The target is a CopG family transcriptional regulator from Pseudomonadaceae.

Target sequence: MATKTSKRVGESSTTVSVGIRIDPKIKFALDIMGRLQKRSLTAVIEWAISNAIAQQTLDVDGRTLATVLDKVWSTDESGRLVLLALNLPEALTYDELRIWETIKATSGFWKASPDDTFNPVAENINVLTVSLYWPDLLSHVKKFKTSSTIVPMNEGDIIPFPLK

Starting binder sequence: MLTRNKKQVKMLAKRLNAKFKKNGFNVTLTIDFDDDDDDVEAQAEAMIEQVEESLLEQADEDDDDDAEAVEKLLEDAAHILERFVYVRNQ

None of these binders has been made or tested, so every structure and every effect on binding is a prediction.

## Trial 1: positions 15, 24 and 86

What does R15Y+G24D+Y86V do to the starting design, which is the first reference?

Result: Predicted affinity falls sharply, and the model cannot place the variant reliably. In the reference, binder R15 in helix 1 hydrogen-bonds to the backbone of target L132, rests against P135 and forms a salt bridge with D136. Tyrosine cannot supply that charge. Valine also shortens the side chain that met target I159, and loop G24 gives up its flexibility, so the cause is uncertain.

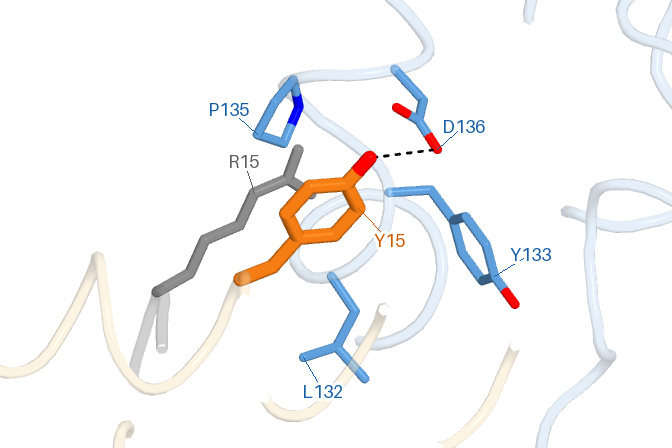
Binder change R15Y near target L132, Y133, P135 and D136, with the old side chain gray, the new one orange and target residues blue. These views use one predicted model apiece and draw its polar contacts as dashes; some don't hold up in repeat predictions, and the text doesn't count them.

## Trial 2: positions 4 and 76

How does R4I+D76Q compare with the reference?

Result: It is a far poorer predicted binder, with no dependable placement. Binder R4 in helix 1 pairs with target D157 and hydrogen-bonds to the G156 backbone, and an isoleucine side chain can do neither. Binder D76 in helix 3 lies against target L132, where glutamine is longer but still polar. Either change could be responsible.

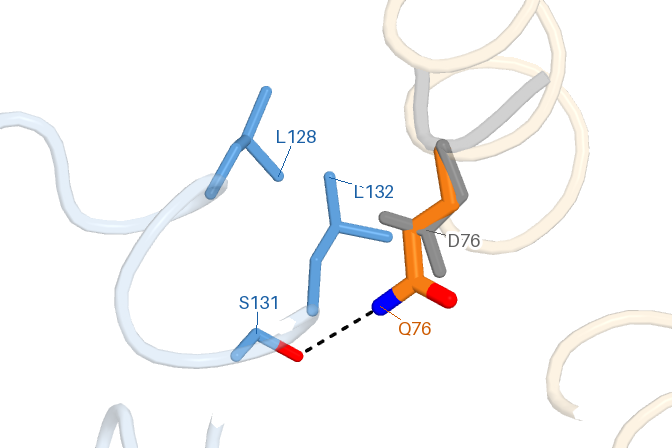
Binder change D76Q near target L128, S131 and L132.

## Trial 3: positions 24 and 83

What follows from G24A+R83D?

Result: The variant is much less likely to bind, by the model, and its position is unresolved. Binder G24 only grazes the target, whereas R83 in helix 3 hydrogen-bonds to target T129 and leans on I159. A short, charged aspartate plausibly suits that largely nonpolar patch badly, though the loop change may contribute.

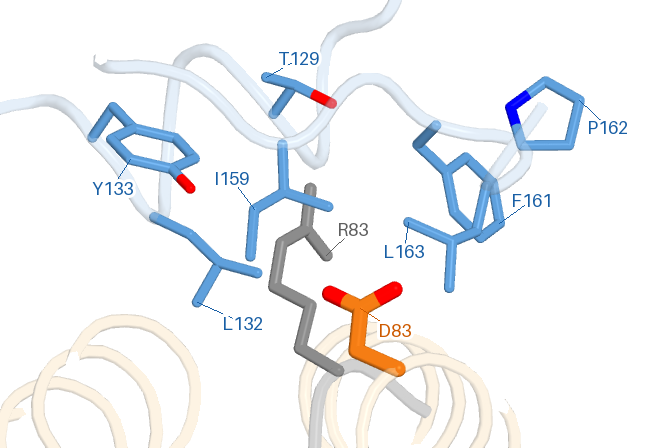
Binder change R83D near target T129, L132, Y133, I159 and F161 to L163.

## Trial 4: positions 68 and 79

How does E68Q+H79F, both in helix 3, fare?

Result: The pair is predicted to boost binding and becomes the reference. Binder H79 met only target L128, while F79 spreads across L128, T129 and L132. A larger, nonpolar ring probably covers these leucines better, although the pair is not separated. Binder Q68 makes no lasting contact. Nearby, binder R83 gains target L163 and the P160 backbone, while binder K72, I80 and E82 lose their contacts with target T75, L132 and F161, respectively.

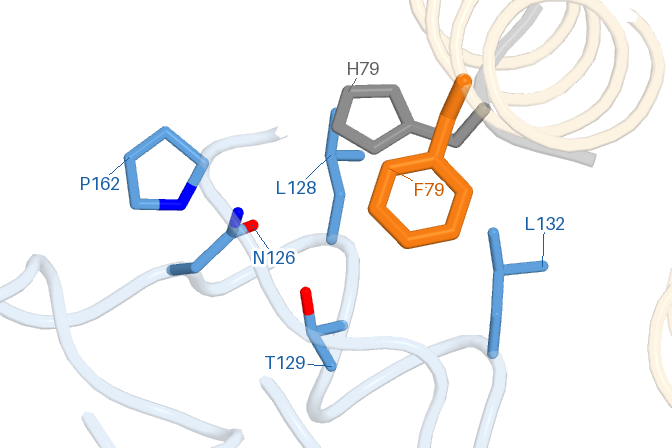
Binder change H79F near target N126, L128, T129, L132 and P162.

## Trial 5: positions 4 and 72

What happens with R4K+K72F?

Result: This design is far inferior by the score. Binder K4 keeps arginine's hydrogen bond to the target G156 backbone, and F72 in helix 3 settles against target D76, an awkward partner for a nonpolar ring. Binder Q8 loses its packing against target Y133, M11 leaves D136, and R83 loses the P160 hydrogen bond, while I80 regains L132. These shifts do not clearly explain so large a drop.

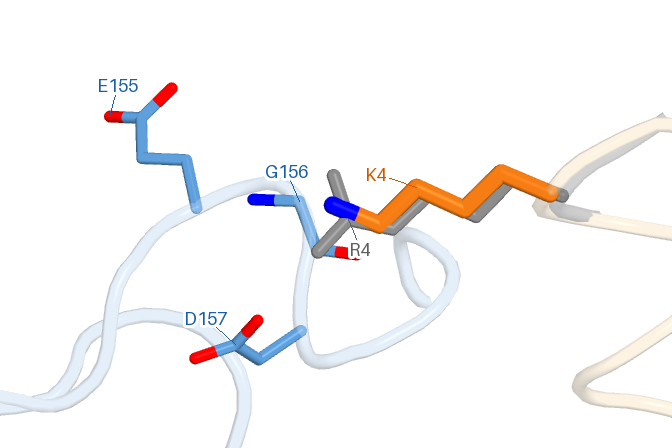
Binder change R4K near target E155, G156 and D157.

## Trial 6: positions 8, 24 and 65

Where does Q8L+G24A+D65Q stand?

Result: It is predicted to diminish binding greatly, and no trustworthy complex emerges. Binder Q8 in helix 1 hydrogen-bonds to target Y133 and to the backbones of G156, D157 and I159. Leucine has similar bulk but no amide to make these bonds, a likely cost. The changes at G24 and at D65, which bonds to target S13, may add to it.

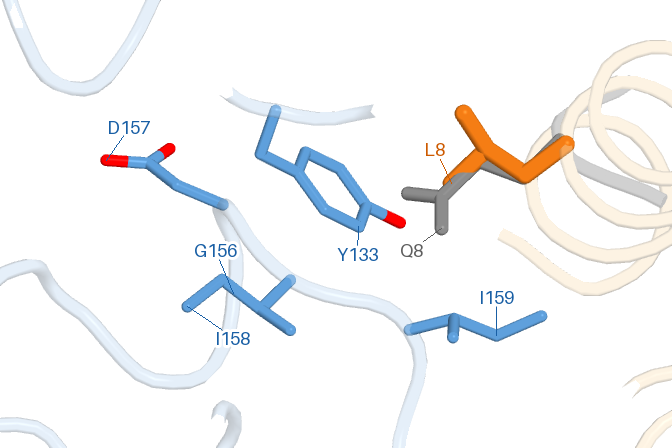
Binder change Q8L near target Y133 and G156 to I159.

## Trial 7: positions 43 and 50

What is the effect of Q43E+Q50E?

Result: Predicted affinity is about the same, and the reference stays. Both binder positions lie in helix 2 and have no lasting target contact before or after, which probably explains why the added charge matters little.

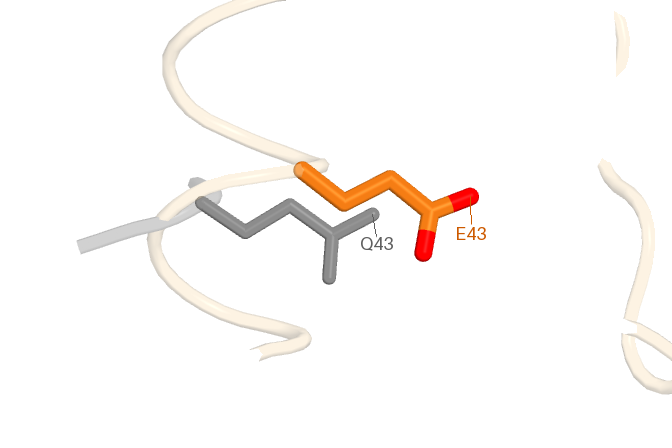
Binder change Q43E, with no target residue close enough to draw.

## Trial 8: positions 5 and 72

How does the model rate N5K+K72F?

Result: The variant is a poorer predicted binder. Binder K5 in helix 1 meets target I159 as asparagine did, and F72 finds no stable partner. Binder D76 loses target L132, and Q8 trades its packing against Y133 for D157. An exposed ring and looser packing may account for the decline.

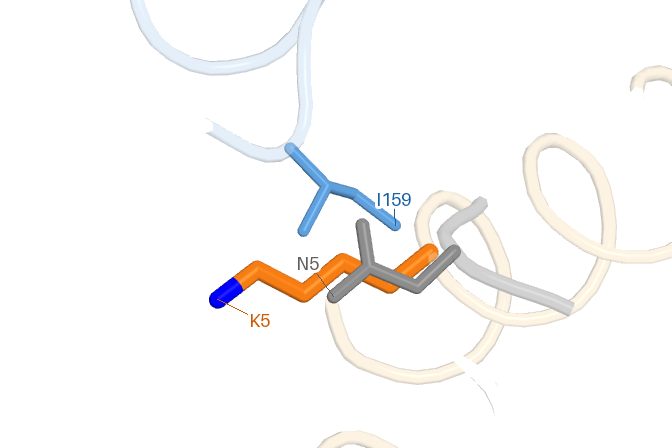
Binder change N5K near target I159.

## Trial 9: positions 8 and 24

What comes of Q8V+G24D?

Result: Predicted affinity falls steeply, with no reliable placement. Valine, like leucine, cannot reproduce the hydrogen bonds from binder Q8 to target Y133 and the nearby backbone, and it is shorter too. Binder G24 is again replaced, so the loop remains a possible cause.

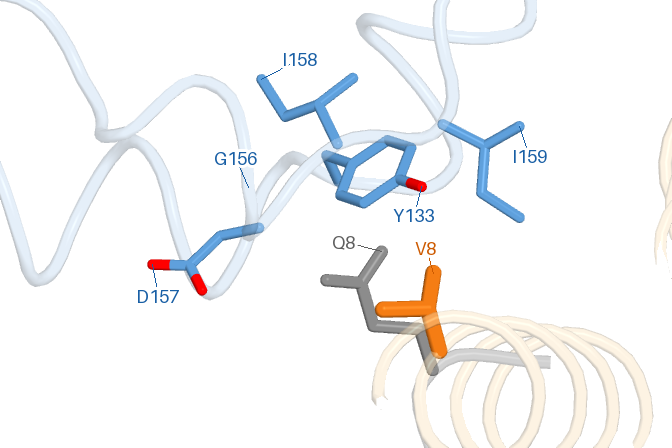
Binder change Q8V near target Y133 and G156 to I159.

## Trial 10: positions 1, 15 and 79

How does M1E+R15G+F79D perform?

Result: By the model, it is far less likely to bind, and its position is uncertain. Binder M1 only skims target G156, but the other changes strike well-engaged residues. Glycine removes the side chain that pairs with target D136 and can destabilize a helix. Aspartate puts a charge where F79 covered target L128 and L132. Both are plausible costs.

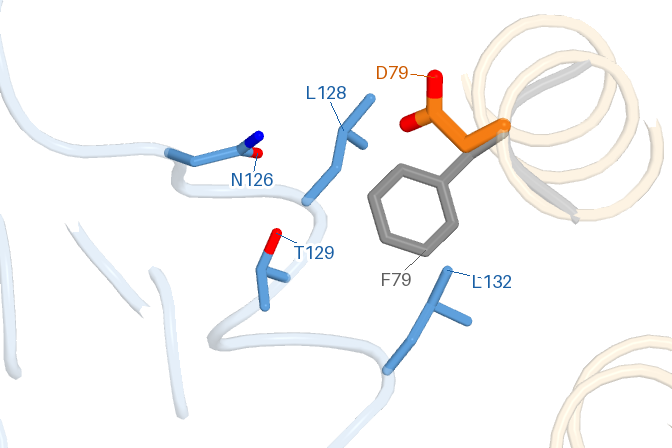
Binder change F79D near target N126, L128, T129 and L132, with the variant overlaid on the earlier design's pose.

## Trial 11: positions 4, 5 and 83

What does R4K+N5K+R83L bring?

Result: The design is superior by the score and becomes the reference, retaining E68Q+H79F. Binder K4 exchanges target G156 for a salt bridge with D157, and K5 stays against I159. L83 keeps target I159 but gives up L163 and the P160 hydrogen bond. Binder F79 trades target T129 for F161, and I80 returns to L132.

Leucine plausibly suits this nonpolar patch, unlike the aspartate of trial 3. Each lysine appeared earlier in a poorer design, which points toward R83L, but K72F accompanied them then, so the credit is unsettled.

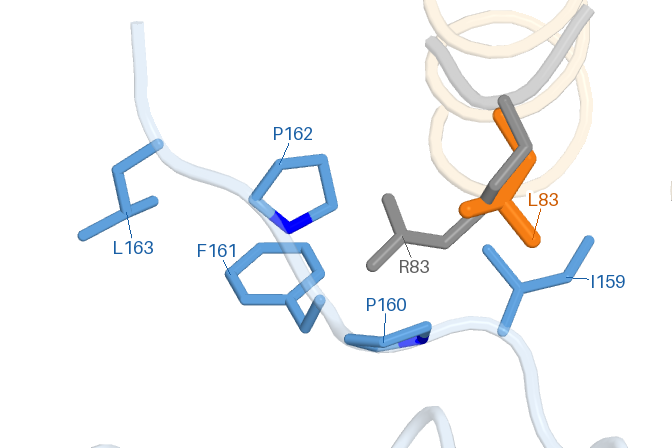
Binder change R83L near target I159 to L163.

## Trial 12: positions 15, 66 and 82

How does R15K+D66N+E82R measure up?

Result: It is a much poorer predicted binder that the model cannot position with confidence. Lysine keeps the charge of binder R15, but lacks the broad guanidinium group that may help it bridge target D136 and the L132 backbone. Binder D66 and E82 only brush target K7 and F161, although altering their charges could also matter.

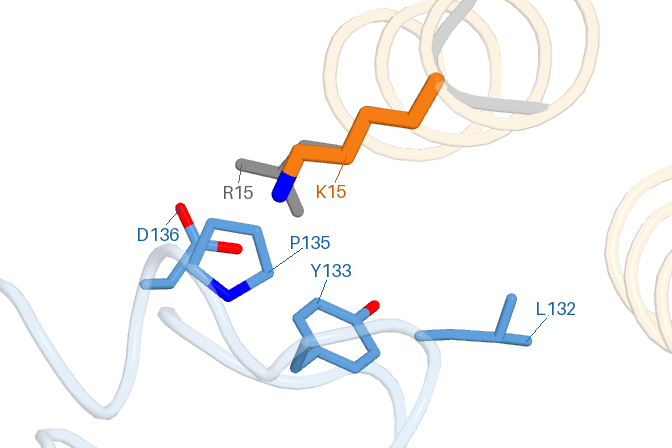
Binder change R15K near target L132, Y133, P135 and D136, with the variant overlaid on the earlier design's pose.

## Trial 13: positions 8, 40 and 68

What happens under Q8L+V40D+Q68E?

Result: Predicted affinity falls. The binder shifts, and L8 lies along target D157, I158 and I159 without glutamine's hydrogen bonds to Y133 and G156. Binder K5 loses target I159, while E82 gains a salt bridge with K164. Binder position 40 has no lasting contact, and 68 still just grazes target T75. The missing hydrogen bonds are a likely cause, though D40 could also disturb helix 2.

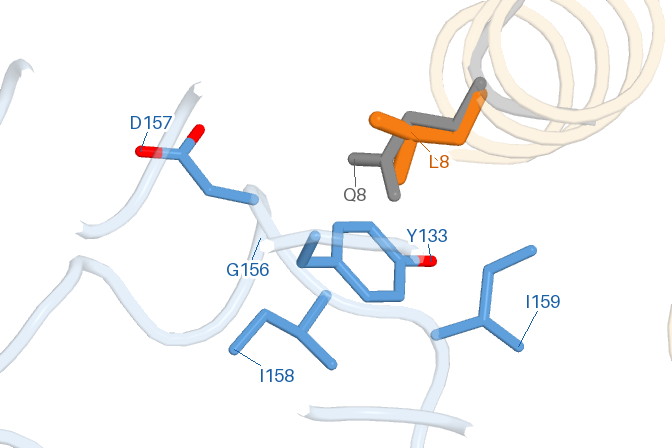
Binder change Q8L near target Y133 and G156 to I159.

## Trial 14: positions 8 and 15

How does Q8L+R15N turn out?

Result: The pair is predicted to diminish binding severely. In a shifted pose, binder L8 touches target L132, Y133 and I159 without hydrogen bonding, and N15 has none of arginine's contacts. Binder L12 also loses target Y133, and binder D76 and I80 leave L132. Helix 1 appears to need its polar anchors, and new hydrogen bonds from binder G24 to target T5 do not compensate.

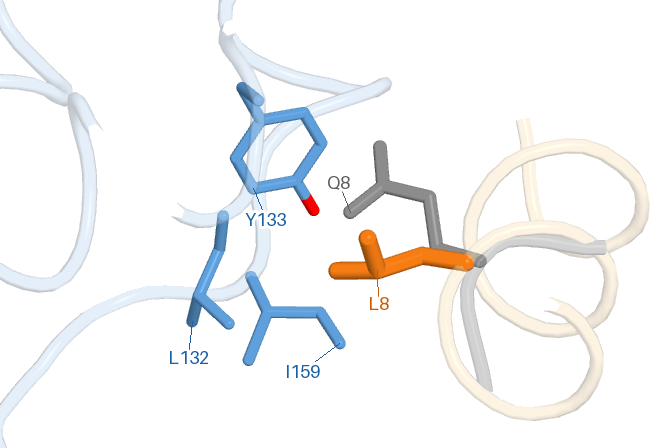
Binder change Q8L near target L132, Y133 and I159, with the old binder overlaid on the new pose.

## Trial 15: positions 19, 66 and 72

What do the charge reversals K19D+D66R+K72E do?

Result: The variant is markedly inferior by the score. The pose shifts, binder D19 and R66 have no stable partners, and E72 only skims target T75. The original contacts were faint too, so they explain little. One possibility is that acids at binder 19 and 72 are repelled by target D76.

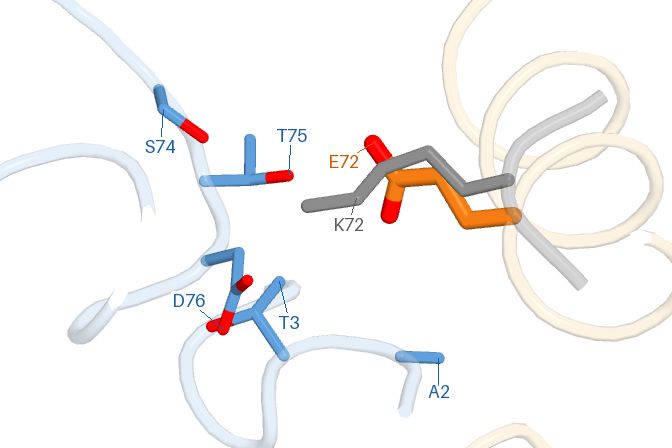
Binder change K72E near target A2, T3, S74, T75 and D76.

## Trial 16: positions 72 and 76

What is the outcome of K72F+D76L?

Result: This design is more likely to bind, by the model, and becomes the reference, with all changes from trials 4 and 11 retained. Binder F72 now lies against target D76, L128 and S131, and L76 covers L128 as well as L132. The pose shifts, letting binder K19 form a salt bridge with target D76 and a hydrogen bond with S131. Binder K4 loses its salt bridge to target D157, and K5 and Y86 leave I159.

K72F appeared in poorer designs while binder position 76 was aspartate. Leucine there may let the ring join a continuous nonpolar surface, but D76L is never tried alone.

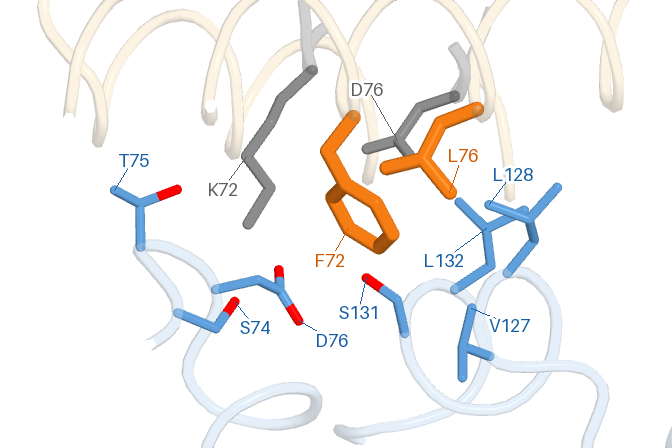
Binder changes K72F+D76L near target S74, T75, D76, V127, L128, S131 and L132.

## Trial 17: positions 43 and 52

What does Q43E+E52K do?

Result: Predicted affinity is essentially unchanged, so the reference stays. The pose moves, but neither of these binder helix 2 positions holds a lasting target contact before or after.

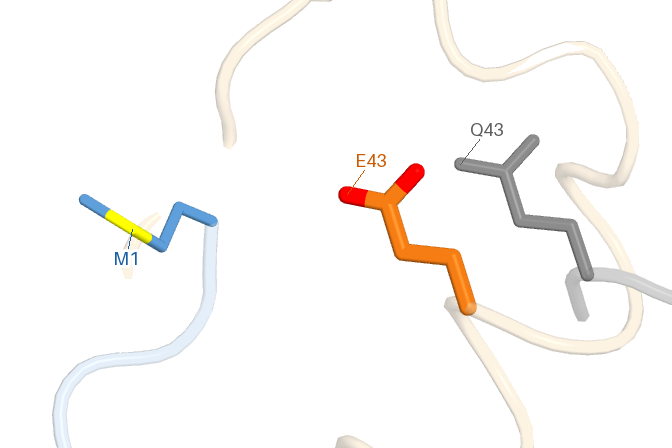
Binder change Q43E near target M1.

## What the predictions favor

The best design comes from trial 16 and carries R4K+N5K+E68Q+K72F+D76L+H79F+R83L. It is a far better predicted binder than the start, with a confidently modelled interface.

Final binder sequence: MLTKKKKQVKMLAKRLNAKFKKNGFNVTLTIDFDDDDDDVEAQAEAMIEQVEESLLEQADEDDDDDAQAVEFLLELAAFILELFVYVRNQ

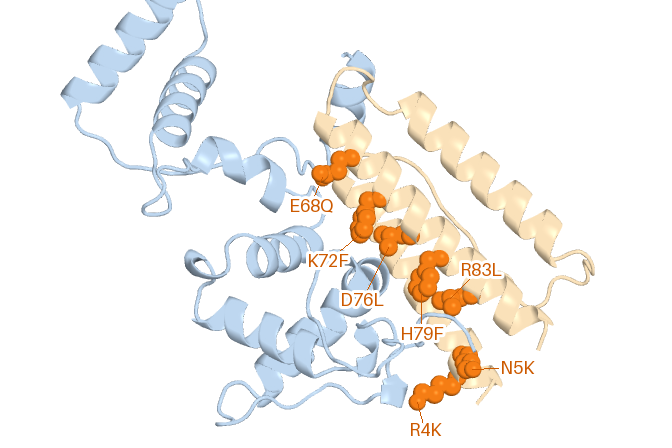
The whole final complex, with the target pale blue, the binder pale orange and side chains that differ from the start as orange spheres.

The predictions favor a nonpolar face on binder helix 3. F72, L76, F79 and I80 cover target L128 and L132, with F79 also reaching F161, while L83 and Y86 extend the surface across I159, L163 and K164. At the polar edge, binder D65 and Q68 hydrogen-bond to target W73 and T75.

On helix 1, they favor well-placed polar groups around L12, which rests on target L132 and Y133. That means glutamine at binder 8 for target Y133, arginine at 15 for D136 and the L132 backbone, and positive side chains at 4 and 19 for the G156 backbone and target D76. Binder positions 43, 50 and 52 tolerate the charge changes tried.

Since every trial combines changes, the warnings are inferences. The predictions argue against replacing binder Q8, R15 or G24, against acids at 19, 72, 79 or 83, and against phenylalanine at 72 while binder position 76 remains aspartate.